A tryptophan sits midway along the helical face of this target, the sporulation initiation phosphotransferase (stage 0 sporulation protein B) of Marinococcus. A 64-residue minibinder lays two helices across that face. All structures and effects here are model predictions, untested by experiment.

Target: MKAEEKLDVLKHSRHDWMNVLQLLKTHAALGKVEELQKVIEKTTFKASHEAKLSNVQAPAFALELITFHWQEHWFSIDFEVEDSFSAELDDQKWTDFFQGLAARIDEQAERTRNNHLEISINQNDGGLPCLELDFEGELKSPGRLEQWIQKESVMIDMIEYIEVSTEHLYCVIVDQTGGQ

Starting binder: SDPKRRAILQSIADIKDAYLAADQRLENAVIEEGLSIQETLNGRAPIKELMVPLLKRLLALVNS

Predicted starting complex, target first:
């Protein structure tokens, strides 16, 4: 990993915090109380889940999620980590899957629409690590995205549930090799 | 001017000052200690541990 990339992490992180602080100042000065509350709540939520993700011991995967919005994409993400999450993740596999998924969503997302992916990192009833994906937006070819997930991705044998339509994707992946 | 709004703006200014001090310490550590990318990412955790309680107190002030 190159020195420029670690300095880029600092630069982007600083930019994010300075943007938040400027938004807080602007909303407060204009008396926009509801918007001020929303920025505080969203910022606090994101910070707490980044901390939880850092503790999952999946450094490449964590880097991909945390730095996602510093790169250009046709969709946004939010993620959350279950409070009791304790399973180990296959870092390279989850990283490879997310990179491929993000590329496919960027290809398929209708660029004039608000496209958003919610990512939940949790454990199923058996204690195995799970990835829940909930996309909302507009997909040009939802069948191609579904086929990639089920037939071409590194997670093809681990899909517990998938439902894809033009405006929605919901997918549950259970990593049968995790936790070991 | 509204005393509550002034208190909120002062709290935001204080939070900014706390952030800038913590950010400078992280940057110095990255440069002087030669932190890896993972160590740099993890070094952001103390900043978040500082900022989250400050933001929660600001929210309480806004809601009061």
């Amino acid at each position: 990993m190159k020195a420029e990339e670690k300095l880029d992490v600092l630069k982007h992180s600083r930019h994010d915090w300075m943007n938040v602080l400027q938004l807080l100042k602007t909303h407060a000065a204009l008396g926009k109380v509801e918007e001020l509350q929303k920025v505080i709540e969203k910022t606090t939520f994101k910070a707490s889940h980044e901390a939880k993700l850092s503790n999952v011991q999946a450094p490449a995967f964590a880097l991909e999620l945390i730095t996602f919005h510093w790169q250009e994409h046709w969709f946004s993400i939010d993620f959350e980590v279950e409070d009791s999450f304790s399973a180990e993740l296959d870092d390279q596999k989850w990283t490879d899957f997310f990179q491929g998924l993000a590329a496919r969503i960027d290809e398929q997302a209708e660029r004039t629409r608000n496209n958003h992916l919610e990512i939940s990192i949790n454990q199923n009833d058996g204690g195995l690590p799970c990835l829940e994906l909930d996309f909302e937006g507009e997909l040009k070819s939802p069948g191609r995205l579904e086929q990639w997930i089920q037939k071409e991705s590194v997670m093809i044998d681990m899909i517990e549930y998938i439902e894809v339509s033009t405006e929605h994707l919901y997918c549950v992946i259970v990593d049968q090799t995790g936790g070991q | 001017s509204d005393p509550k709004r002034r208190a909120i703006l002062q709290s935001i200014a204080d939070i900014k000052d706390a952030y800038l001090a913590a950010d400078q310490r992280l940057e110095n550590a990255v440069i002087e200690e030669g932190l890896s990318i993972q160590e740099t990412l993890n070094g952001r955790a103390p900043i978040k541990e500082l900022m989250v309680p400050l933001l929660k107190r600001l929210l309480a002030l806004v809601n009061s």

Each candidate alters the template, meaning the best design so far. The first combines Y19F and L55Y. Binder Y19 lies against target R14, W17 and M18, and L55 against target W17 and T43. This variant shows a predicted loss in affinity. Both replacements keep those neighbors, and Y55 adds target L24. The missing hydroxyl at 19 or crowding at 55 could be responsible.

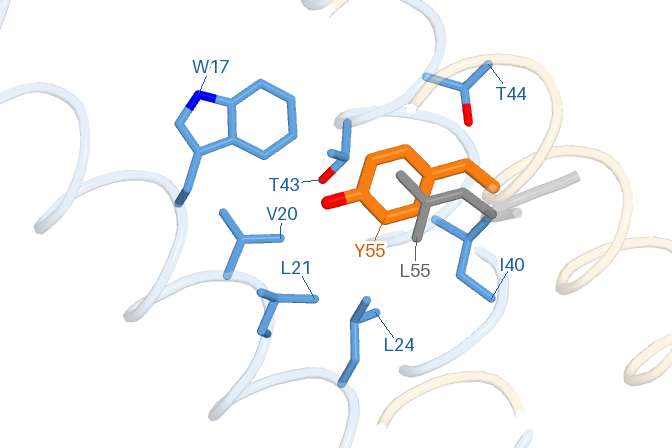
L55Y near target W17, L24 and T43, with the old side chain gray, the new one orange and target residues blue. Here and below, any dashes link polar atoms that lie close in one sampled model; the discussion ignores those that don't recur across predictions.

Next come E27V, L41F and L55M. Binder E27 forms a salt bridge with target R14, L41 touches target L63, and L55 meets the tryptophan. These changes leave predicted affinity about the same. The bridge goes, while F41 adds target I66 and M55 adds L24 and I40, so extra packing may offset it.

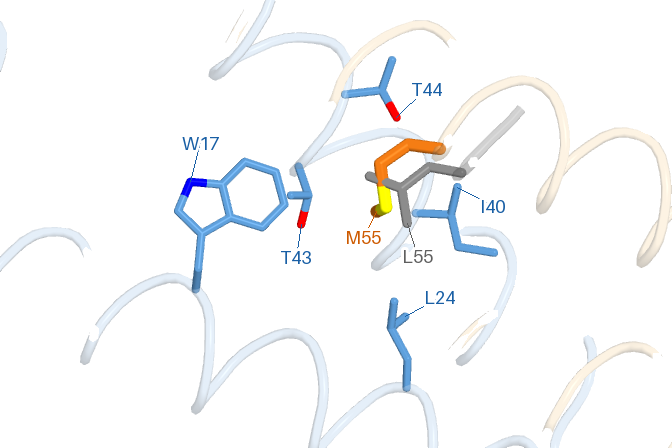
L55M among target W17, L24, I40 and T43.

N42S changes a residue with no steady partner, and V62Y one resting on target L36 and Q37. With both in the template, modelled binding holds steady. Y62 trades target Q37 for V33, and binder N63 loses its hydrogen bond to Q37, apparently an even exchange.

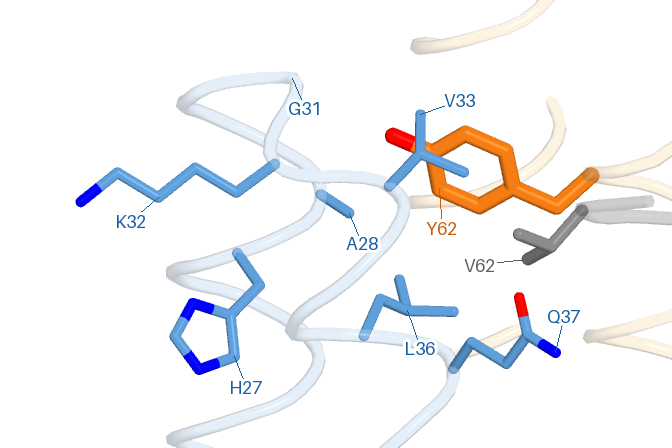
V62Y beside target V33, L36 and Q37.

T40V and A45G alter the second helix, where T40 touches target L10 and A45 has no lasting contact. The variant gives a predicted gain in affinity and becomes the template. V40 meets target K6, and G45 grazes A51 and S54. Removing a hydroxyl beside greasy groups may help, as may extra room at 45.

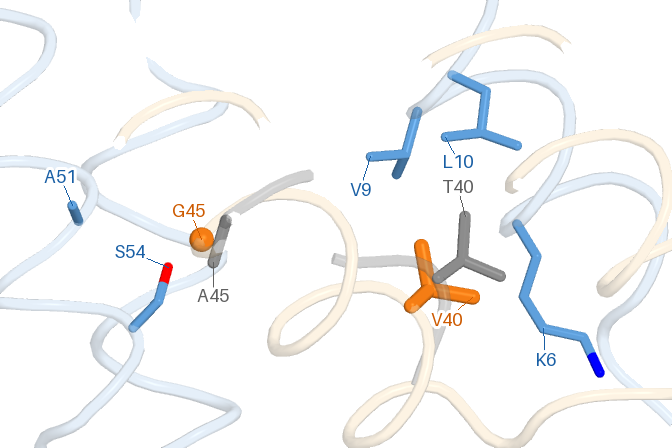
T40V and A45G with target K6, L10, A51 and S54.

L35F and M51P affect the loop residue whose backbone hydrogen-bonds to target K6 and a methionine lying against target W17. Together they decrease computed affinity. Both contacts survive, but proline inside a helix may distort it, and binder V40 and L41 lose contacts.

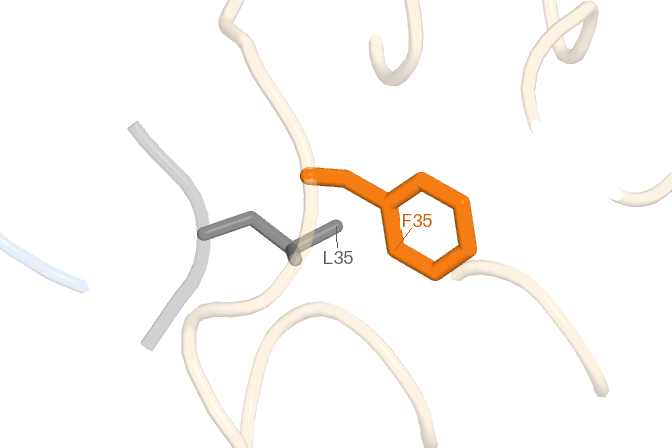
L35F, with the old binder overlaid on the new pose and no target residue near enough to draw.

When L35E and M51T replace those same residues, beside target K6 and W17, predicted binding declines. The loop's hydrogen bond disappears, although T51 still reaches the tryptophan. Methionine may cover that ring better than shorter side chains, but neither candidate separates it from the loop change.

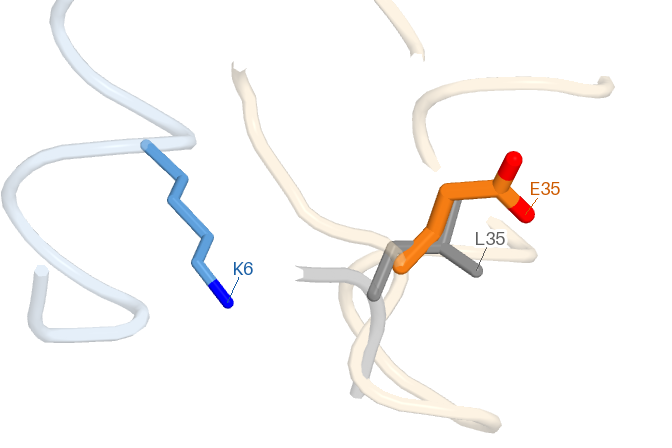
L35E near target K6.

In K16M with V40Y, the outgoing lysine touches target M18 and L21, and the valine target K6. The variant shows essentially no change in predicted affinity. M16 keeps only L21, while Y40 hydrogen-bonds to the target backbone at K6 and L10. There seems to be room for a ring at 40.

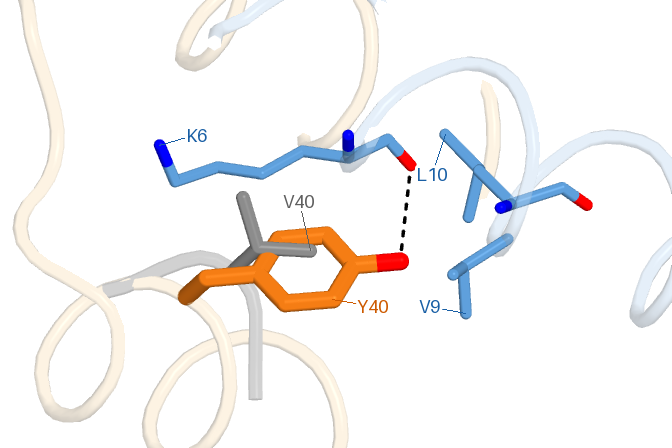
V40Y against target K6, V9 and L10.

I12V, Y19S and E27A shorten residues facing, respectively, target L24 and K25, the patch around W17, and R14. These changes sharply decrease modelled affinity. V12 keeps its partners, but S19 abandons its patch, the bridge from 27 goes, and binder L55 leaves W17. Since an earlier candidate tolerated losing that bridge, the missing ring is the likeliest cause.

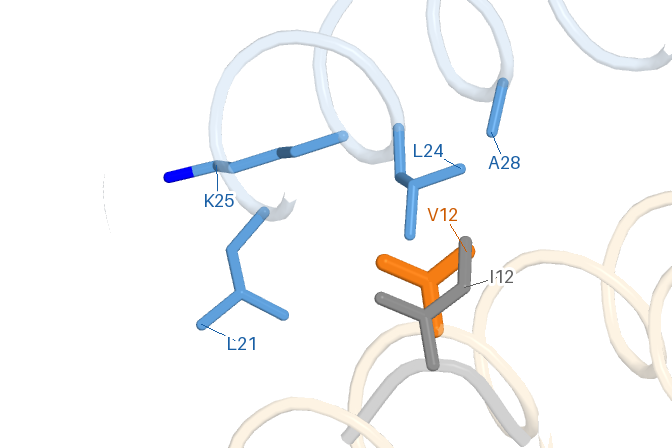
I12V beside target L21, L24 and K25.

I37F replaces a residue that only brushes target K6, and K48R a lysine that touches target W17 and pairs with E50. With both introduced, predicted binding holds steady. F37 reaches target M1, V9 and L63, while R48 keeps the salt bridge but leaves W17. Losses elsewhere may cancel the added packing.

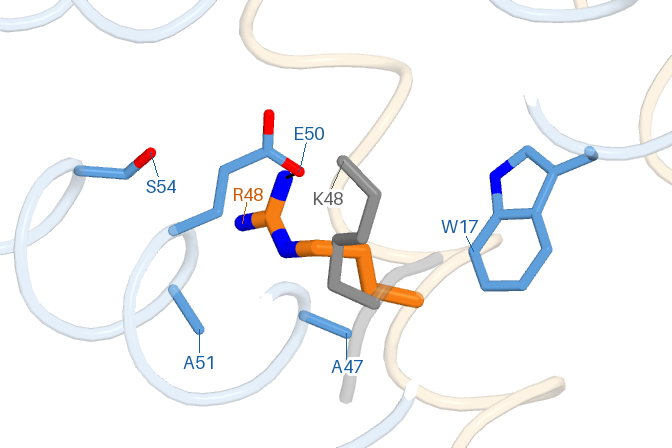
K48R with target W17, A47, E50 and A51.

K16V and G45N alter the lysine over target M18 and L21 and the glycine near target A51 and S54. This variant gives no appreciable change in computed affinity. V16 retains L21, and N45 finds no stable partner. The charge at 16 again appears dispensable.

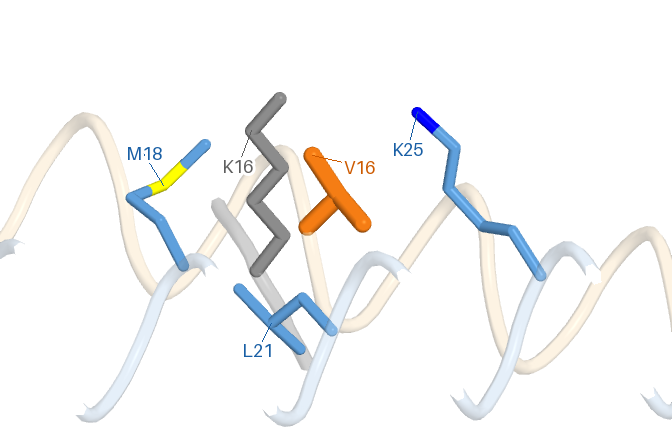
K16V near target M18, L21 and K25.

R44M and K48N replace two residues bridging to target E50; R44 also hydrogen-bonds to target S13, and K48 touches W17. The changes increase predicted affinity and are carried forward. M44 sits lightly against target V9, L10, S13 and I66, and N48 hydrogen-bonds to E50. Perhaps two positive charges crowded here cost more to desolvate than their bridges repaid.

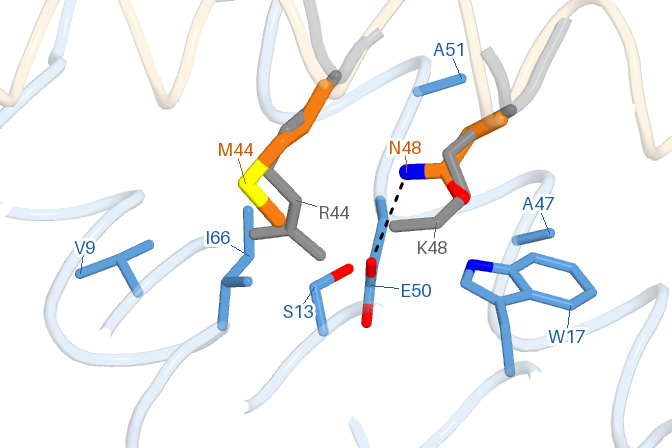
R44M and K48N among target V9, S13, A47 and E50.

N42E, P46S and L54M change residues that are largely free, with only N42 skimming target S54. When they enter the template, modelled binding improves, and all three stay. E42 hydrogen-bonds to target Q57, and binder Q38 to the backbone of target S54. S46 and M54 make no steady contact, though removing proline may let the helix settle differently.

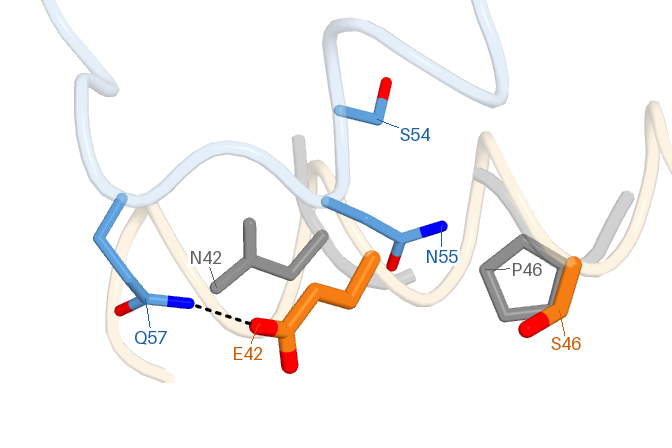
N42E and P46S near target S54, N55 and Q57.

L9V shortens a leucine lying on target K25 and A28, while G45N enlarges the glycine beside target A51 and S54. The variant shows a predicted loss in affinity. V9 no longer holds the target, and although N45 meets A51 and S54, binder Q38 loses its backbone bond. G45N was tolerated earlier, which points toward L9V, but that template was different.

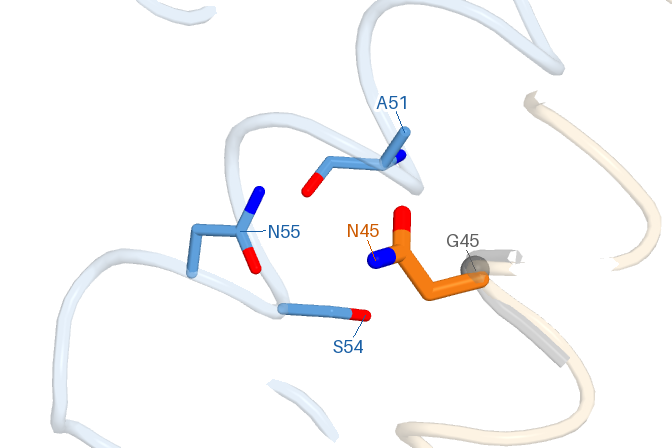
G45N beside target A51, S54 and N55.

V30L and I31V both change residues touching target L7. They do not noticeably alter computed affinity. L30 spreads onto target K6 and L10 as V31 loses contact, so one probably compensates for the other.

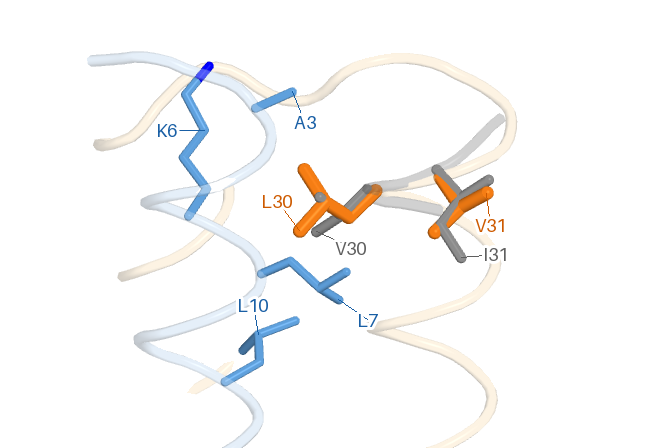
V30L and I31V with target K6, L7 and L10.

R5Q, M44R and G45A replace residues at target A28 and A29, V9 and L10, and A51 and S54, respectively. With these introduced, predicted binding holds steady. Q5 hydrogen-bonds to the target backbone, R44 recovers S13 and E50, and A45 touches A51. Arginine at 44 and alanine at 45 therefore seem acceptable here, which cautions against crediting the earlier gains to their removal alone.

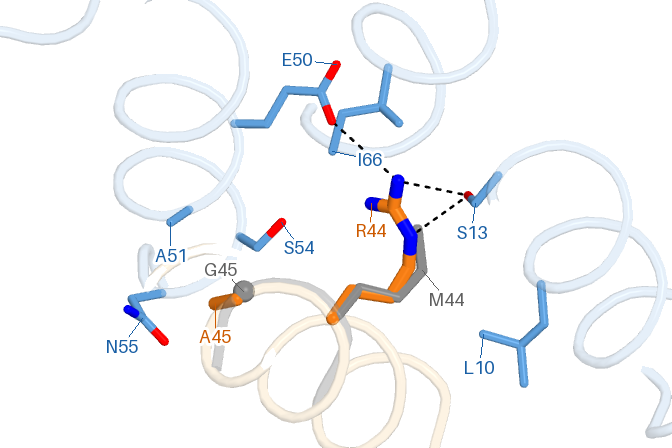
M44R and G45A with target L10, S13, E50 and A51.

D23H, L59T and N63L remove a salt bridge to target R14, a leucine against target Q37, I40 and E41, and a hydrogen bond to Q37. The variant leaves modelled affinity about level. H23 touches target R14 and bonds to the L10 backbone, T59 just grazes I40, and the new leucine leans on Q37. The fresh contacts may balance the lost ones.

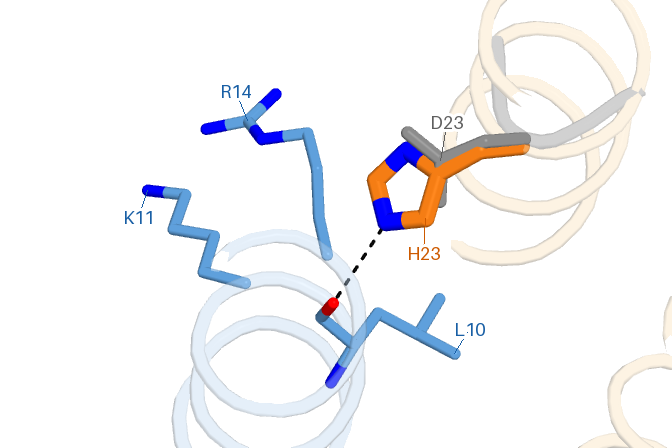
D23H near target L10, K11 and R14.

I12L and L41Y alter an isoleucine on target L24 and K25 and a leucine against target S54, P59 and L63. These changes decrease predicted affinity. L12 keeps its partners, while Y41 leaves L63 for A62 and shifts its hydrogen bond from the backbone of S54 to V56. Binder Q38 loses its bond too. Phenylalanine was tolerated at 41 on the starting template, so the hydroxyl, the altered surroundings or I12L may matter more than bulk.

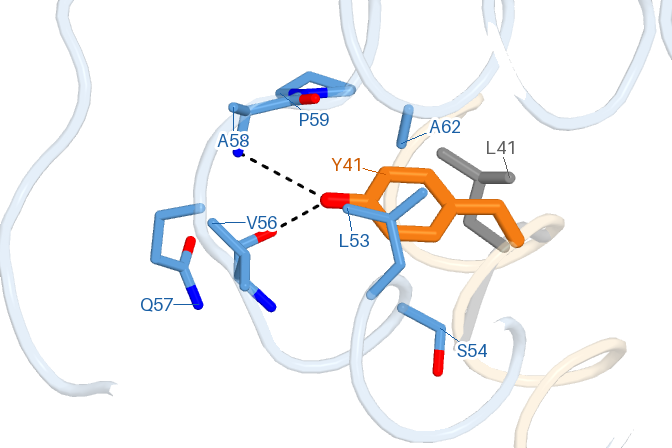
L41Y among target S54, V56, P59 and A62.

The best design carries T40V, N42E, R44M, A45G, P46S, K48N and L54M. It is predicted to bind far better than the start, with a confidently modelled interface.

Final binder: SDPKRRAILQSIADIKDAYLAADQRLENAVIEEGLSIQEVLEGMGSINELMVPMLKRLLALVNS

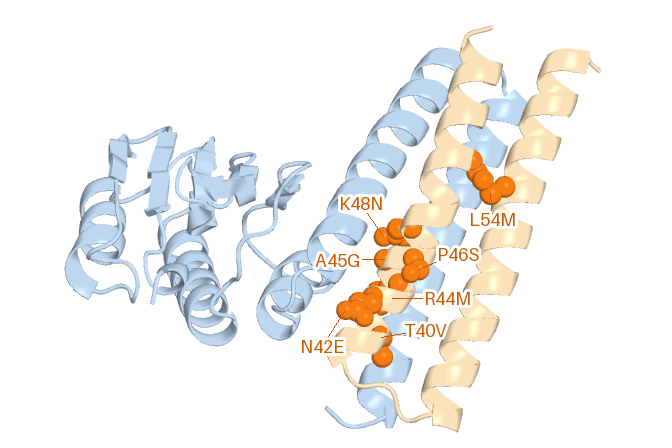
The final complex, target pale blue and binder pale orange, with side chains that differ from the start as orange spheres.

The predictions favor a binder that covers target W17 with a tyrosine at 19 and long nonpolar side chains at 51 and 55. Leucine at 9 and isoleucine at 12 suit the patch around target L24, K25 and A28. Acids at 23 and 27 complement target R14, though either can go when other contacts compensate.

Along the second helix, the models favor valine or tyrosine at 40, leucine at 41, a small residue at 45, and less positive charge across 44 and 48. Glutamine at 38 and glutamate at 42 supply hydrogen bonds to target S54 and Q57. Positions 16, 30 and 62 look permissive. The changes to avoid, each seen only alongside others, are shrinking 9 or 19, tyrosine at 41 or 55, and replacing the loop's L35 together with M51.